# Mutating a nanobody against NAD(P)H-dependent oxidoreductase subunit E

The target, NAD(P)H-dependent oxidoreductase subunit E from Murdochiella (possibly one domain of it): MKVKICTGTRCVFYGADNILDNVTDLKESLYEYPSVPEGADFEIELCSCDGTCKTSEKRIAPVVTIDGEKMTKATSPQVMERILDGLQEEE

The starting nanobody, numbered sequentially along the chain: QVQLVESGGGLVQAGGSLRLSCAASGRIFLVSDQGWFRQAPGKERESVAAIDLSDGSTHYADSVKGRFTISRDNSKNTVYLQMNSLKPEDTAVYYCAAWVLGVKRGPRLIYYWGQGTQVTVSS

Modelled complex:
């Protein structure tokens, strides 16, 4: 599993810093989740915001991409739930 | 370390203007972004405006768009918030912030904060 978090200024402005903080904490504490298979892990990738969200008439920030699936207006609970669901399926 | 000092707050009538300044000192080359945040009594701190220090692009909360302008004077290491058409709901403590990506204990943003300046808008 690869979790890509946009850390561009606009995404941070709309809360990507909180998402990054919580996802980083989750990765460091996966062993505390009994529903997660032993040895399960994921990658955190950081990217800068491309020009797409600047040209969009509608705000899409923050943007998080998990295994190619893009989440717009992402929140920490949504991102963490998606990560945990994916790790539980890797049995 | 980076130190940020805000100035320019005060009491102003609705419809008036104020200009906030945020002077940066210390190892200012460490930060990639700066912004303004505000906190009204009994409310959570919210982002107001931000500037990308690398390309100069700016971002604003919807509630201030068209009324507030963030800008930077690189020669003075100072970021400004020009606040026009002020409303009573703009009353808050305004904080300057700067941040950078840190990686030592996993990826996180590291913030430097000013002490805040009070803005009060009377009707």

All structures and binding effects here are computed rather than measured, so they may be mistaken.

## D52R

D52R is predicted to impair binding severely. In the starting design, Asp52 of CDR2 hydrogen-bonds to the target's Thr9 and rests against it. With arginine, no reliable complex emerges. A long cation may fit poorly here, especially with the target's Arg10 next door.

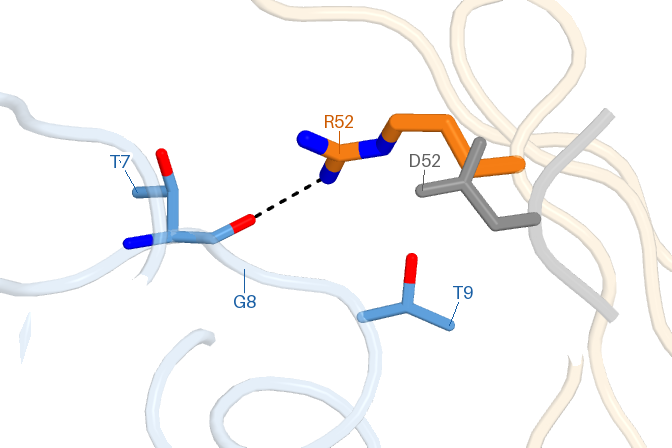
D52R beside the target's Thr7, Gly8 and Thr9, with the old side chain gray, the new one orange and target residues blue. Throughout, dashed lines are the polar contacts of just the one model drawn; the discussion ignores those that don't recur across predictions.

## P107M

With P107M, predicted binding is heavily impaired. Pro107 in CDR3 sits against a hydrophobic patch formed by the target's Leu20, Ile44 and Leu46, while its backbone hydrogen-bonds to Thr24. Methionine is also hydrophobic, yet gives no trustworthy pose, perhaps because it lacks the ring that restrains the loop.

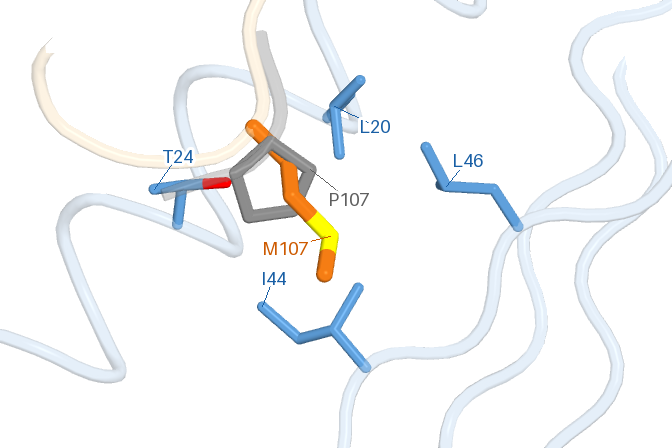
P107M with the target's Leu20, Thr24, Ile44 and Leu46.

## H59D

H59D is predicted to impair binding sharply. His59 in CDR2 lies against the target's Thr9 and Arg10. Aspartate might seem a natural partner for that arginine, but the binding mode becomes uncertain. The ring's packing surface may matter more than a complementary charge.

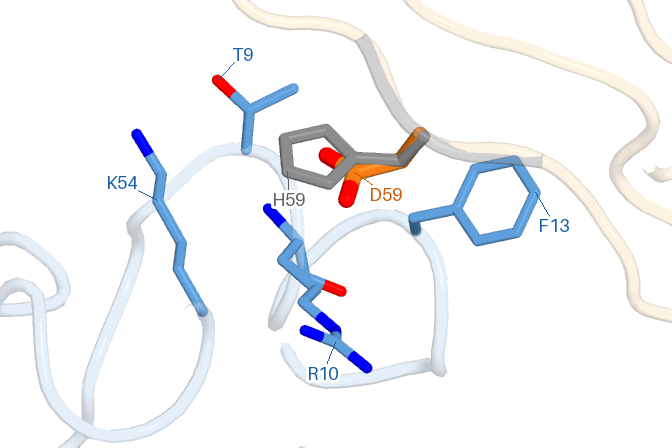
H59D, laid onto the earlier design's pose, with the target's Thr9, Arg10, Phe13 and Lys54.

## S57D

S57D is predicted to improve binding, and this candidate becomes the incumbent. Ser57 in CDR2 only grazes the target's Lys54, whereas aspartate leans on it and forms a salt bridge with Arg10. The binder's His59 gains packing and a hydrogen bond with the target's Tyr14, although binder residues 33, 52 and 59 lose packing against Thr9. An acid plausibly suits this spot between basic side chains.

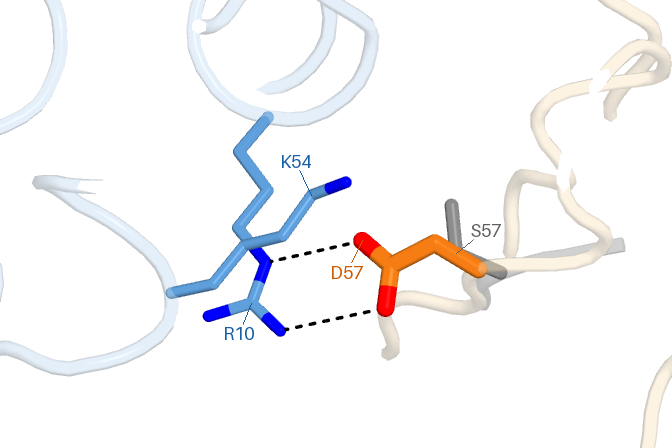
S57D with the target's Arg10 and Lys54.

## L109I

Predicted binding improves with L109I, which joins S57D in the incumbent. Leu109 in CDR3 contacts the target's Val12 and Asp17. Isoleucine keeps both and also reaches Thr7, while the binder's Asp33 regains its packing against Thr9. Branching closer to the backbone seems to give a snugger fit at the same size.

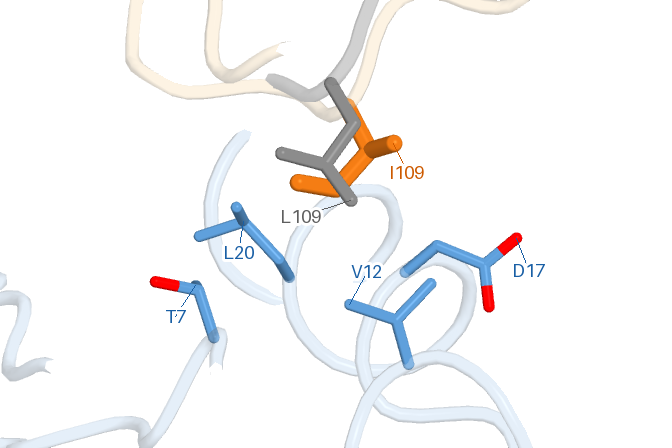
L109I with the target's Thr7, Val12, Asp17 and Leu20.

## S32K

S32K leaves predicted binding essentially unchanged, so the incumbent stays. Neither serine nor lysine at this CDR1 position makes lasting contact with the target, and the added charge apparently finds no partner.

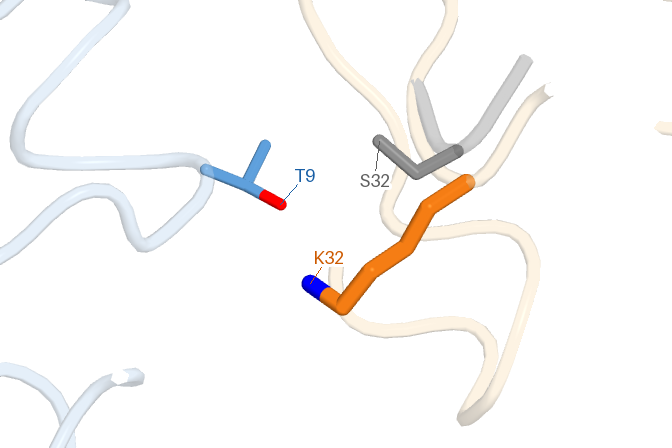
S32K near the target's Thr9.

## D52N/G106N/P107T

D52N/G106N/P107T is predicted to impair binding greatly. Asn52 preserves the hydrogen bond to the target's Thr9, and Asn106 loses glycine's faint contacts. Thr107 hydrogen-bonds to the target's Thr24 but abandons Leu20, Ile44 and Leu46. The binder's Leu101 and Ile109 also release the target's Leu46 and Thr7, respectively. Lost hydrophobic packing is a likely cause, though the mutations cannot be judged separately.

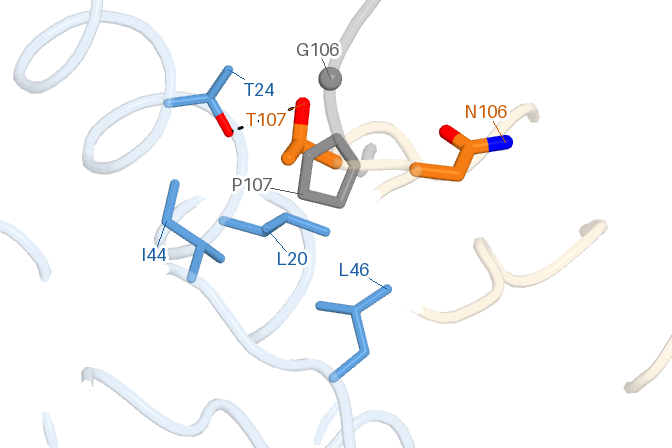
P107T and G106N with the target's Leu20, Thr24, Ile44 and Leu46.

## G106D

For G106D, the prediction is little change in binding, and it is not adopted. Gly106 in CDR3 brushes the target's Thr24 and Glu28, while aspartate holds no stable contact. Nearby, gains and losses seem to cancel. The binder's Lys104 pairs with the target's Glu43, and Leu101 trades the target's Leu46 for Thr7. Pro107 now packs against the target's Thr24 but loses its backbone hydrogen bond there and its contact with Leu20.

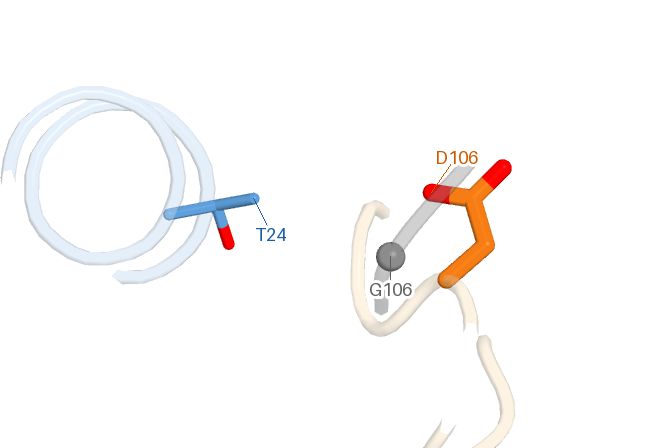
G106D beside the target's Thr24.

## A50V/H59K/P107S

A50V/H59K/P107S is predicted to impair binding badly, and yields no dependable pose. In the incumbent, Ala50 touches the target's Phe13, His59 engages Arg10, Phe13 and Tyr14, and Pro107 covers the hydrophobic patch. Valine could crowd Phe13, lysine could repel Arg10, and serine offers little nonpolar surface. Any of these might be responsible.

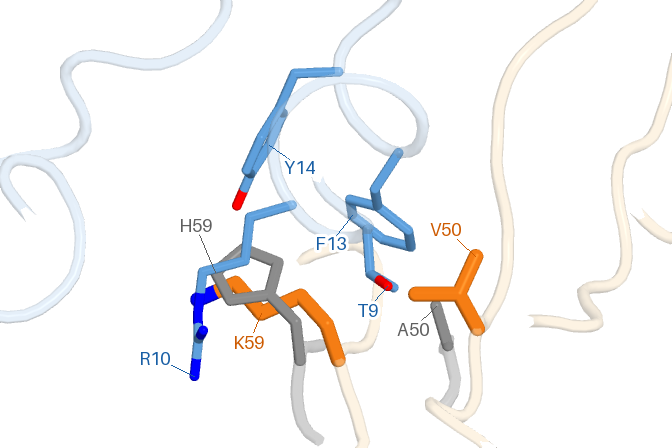
H59K and A50V with the target's Thr9, Arg10, Phe13 and Tyr14.

## D52E

Predicted binding is strongly impaired by D52E. Glutamate still touches the target's Thr9 but loses aspartate's hydrogen bond. The binder's Asp57 also loses its salt bridge to the target's Arg10, and His59 separates from Tyr14. Since the charge is unchanged, the extra length probably unsettles CDR2.

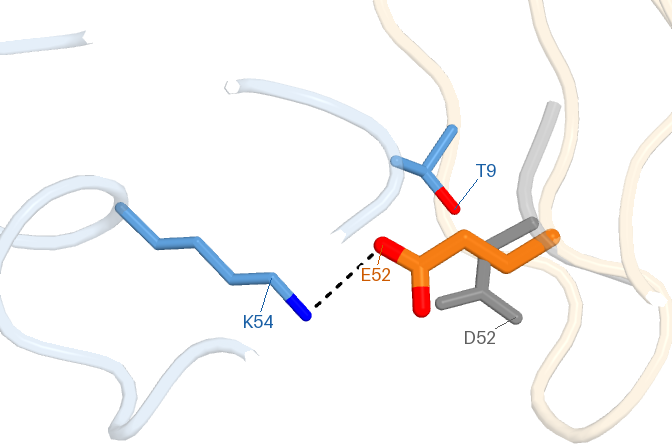
D52E with the target's Thr9 and Lys54.

## P107G

P107G is predicted to impair binding drastically, with no convincing complex. Glycine removes the ring that meets the target's Leu20, Ile44 and Leu46 and frees the backbone, so packing and loop shape probably both suffer.

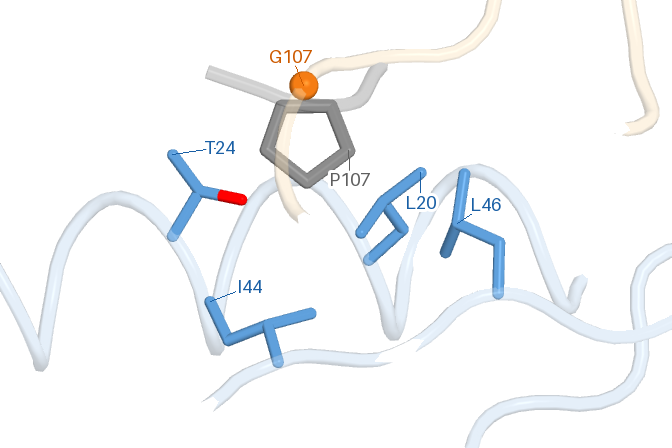
P107G with the target's Leu20, Thr24, Ile44 and Leu46.

## D55N/R105F/I109Y

Together, D55N/R105F/I109Y are predicted to impair binding substantially. Asn55 in CDR2 gives up the salt bridge to the target's Lys54, while Phe105 in CDR3 is as peripheral as the arginine it replaces. Tyr109 keeps the target's Val12 and Asp17, adds Leu20 and hydrogen-bonds to the Thr7 backbone. However, the binder's Asp57 disengages from the target's Arg10 and Lys54, and His59 loses its hydrogen bond to Tyr14. These CDR2 losses may outweigh what tyrosine adds.

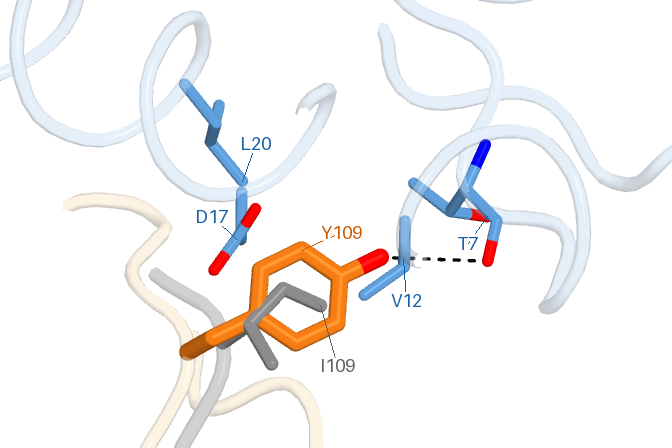
I109Y with the target's Thr7, Val12, Asp17 and Leu20.

## D33N/I51L/R108L

A large impairment of binding is predicted for D33N/I51L/R108L, which has no reliable pose. In the incumbent, Asp33 hydrogen-bonds to the target's Thr9, which Ile51 only skims. Arg108 in CDR3 forms salt bridges with Asp21, Asp25 and Glu28 along a target helix. Leucine cannot complement that acidic face, making R108L a natural suspect, although it is not tested alone.

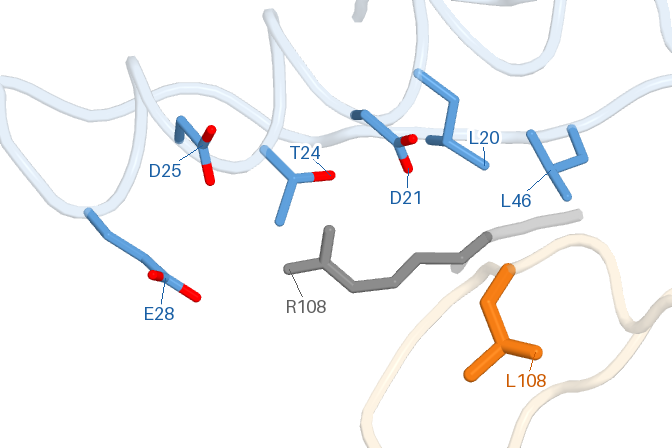
R108L with the target's Leu20, Asp21, Thr24, Asp25, Glu28 and Leu46.

## D55Y/P107L/Y111R

D55Y/P107L/Y111R is predicted to bind about as well as the incumbent, which stays. Tyr55 loses the salt bridge to the target's Lys54, but the binder's Asp57 takes it over, leaving Arg10. Leu107 keeps the target's Leu46 and the backbone hydrogen bond to Thr24, while losing Leu20 and Ile44.

In CDR3, Arg111 replaces tyrosine's hydrogen bond to the target's Asp17 with a salt bridge. The binder's Trp99 also bonds to Asp17, though Ile109 slips off the target's Val12. Either leucine is a passable substitute for proline, or the gains at Asp17 mask its cost.

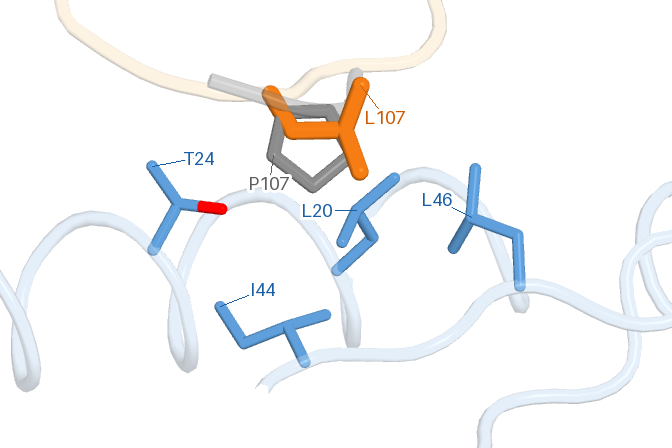
P107L with the target's Leu20, Thr24, Ile44 and Leu46.

## P107A

P107A is predicted to impair binding markedly. Alanine retains the target's Leu20 and Leu46 and the backbone hydrogen bond to Thr24, losing only Ile44. That modest change hardly explains the size of the drop, so proline's rigidity may contribute too.

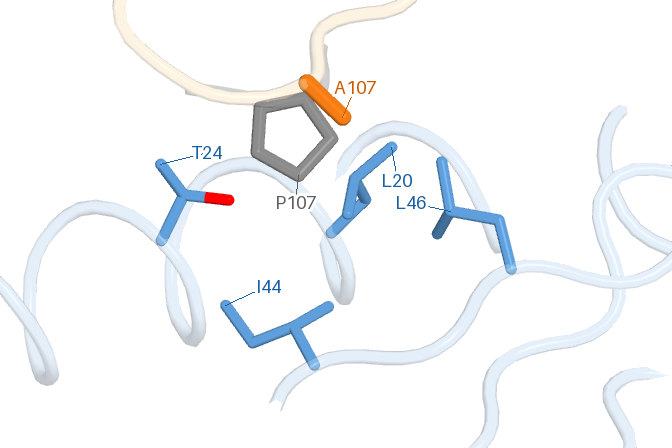
P107A with the target's Leu20, Thr24, Ile44 and Leu46.

## W99V

With W99V, binding is predicted to be severely impaired. Both tryptophan and valine touch the target's Val12, and the contact changes lie elsewhere in CDR3. Leu101 moves from the target's Leu46 to Thr7, and Ile109 picks up the target's Ala16 and Leu20. Pro107 loses its backbone hydrogen bond to the target's Thr24, and Arg108 its salt bridge to Asp21. This particular substitution appears to reseat the loop unfavorably.

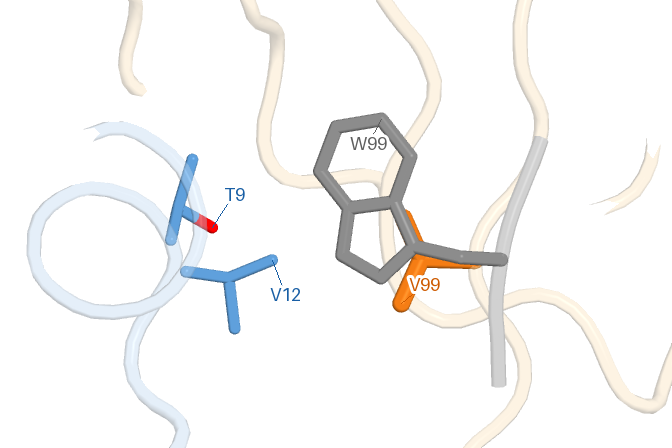
W99V with the target's Thr9 and Val12.

## G106R

G106R has almost no effect on predicted binding and is not carried forward. Unlike glycine, arginine forms salt bridges with the target's Asp21, Asp25 and Glu28, hydrogen-bonds to the Asp21 backbone and lies against Thr24. But the binder's Arg108 loses Asp21, and Pro107 loses the target's Ile44 and the hydrogen bond to Thr24. The new arginine seems to compete for a surface that is already served.

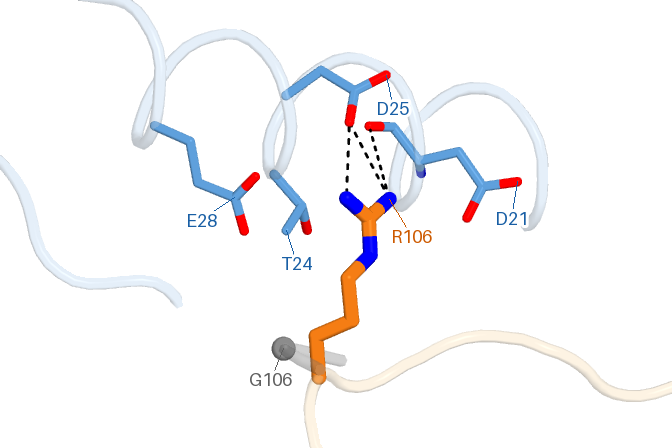
G106R with the target's Asp21, Thr24, Asp25 and Glu28.

## D33Y

D33Y is predicted to impair binding heavily. Asp33 in CDR1 sits against the target's Thr9 and hydrogen-bonds to it, whereas the tyrosine candidate has no credible pose. An aromatic ring may be too bulky for that close approach.

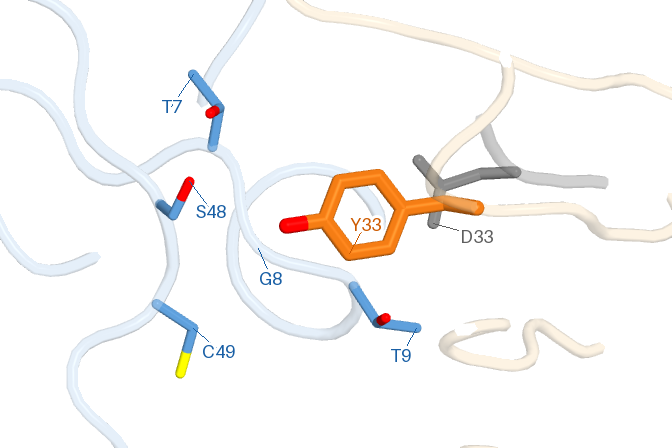
D33Y with the target's Thr7, Gly8, Thr9, Ser48 and Cys49.

## S32K/D52S/W99T

S32K/D52S/W99T is predicted to improve binding and becomes the incumbent. Lys32 hydrogen-bonds to the backbone of the target's Thr7, where serine had no steady contact. Ser52 gives up the hydrogen bond to the target's Thr9 and only grazes it. Thr99 and the binder's Ile109 both leave the target's Val12, and framework Ser47 loses its hydrogen bond to the target's Phe13 backbone.

These contacts alone do not explain the gain. S32K was neutral by itself, so the smaller residues at 52 and 99 may let it engage, but no mutation can be credited individually.

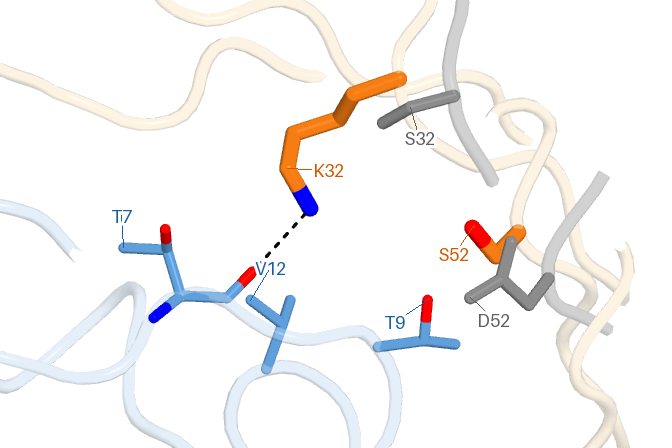
S32K and D52S with the target's Thr7, Thr9 and Val12.

## The resulting design

The best design carries S32K/D52S/S57D/W99T/L109I. It is predicted to bind far better than the start, with a confidently modelled interface.

Its sequence: QVQLVESGGGLVQAGGSLRLSCAASGRIFLVKDQGWFRQAPGKERESVAAISLSDGDTHYADSVKGRFTISRDNSKNTVYLQMNSLKPEDTAVYYCAATVLGVKRGPRIIYYWGQGTQVTVSS

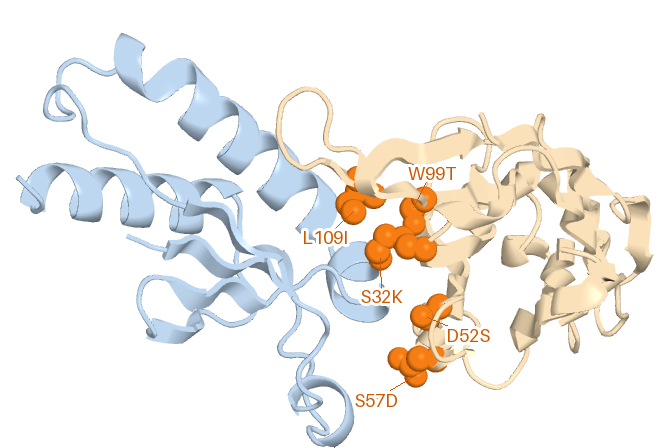
The final complex, with the target pale blue, the binder pale orange and side chains that differ from the start as orange spheres.

## What this target wants from a binder

In CDR3, the predictions favor Pro107 on the target's Leu20, Ile44 and Leu46, supported by the binder's Leu101, and Arg108 facing the target's Asp21, Asp25 and Glu28. Methionine, glycine and alanine at 107 are strongly disfavored, and leucine holds level only alongside other mutations. Extra charge at 106 brings no net gain. Isoleucine is preferred to leucine at 109, and tyrosine at 111, or possibly arginine, provides a polar partner for the target's Asp17.

In CDR1 and CDR2, the predictions favor Asp33 against the target's Thr9, an acid at 57 between Arg10 and Lys54, and His59 against Arg10, Phe13 and Tyr14. The small Ser47 and Ala50 of the binder also rest on that phenylalanine. Lys32 and Thr99 are favored only as tested, together with Ser52.

The modelled results argue for keeping position 52 short, and against tyrosine at 33, aspartate at 59 or valine alone at 99. They also suggest that a new contact helps little if it displaces the neighboring ones.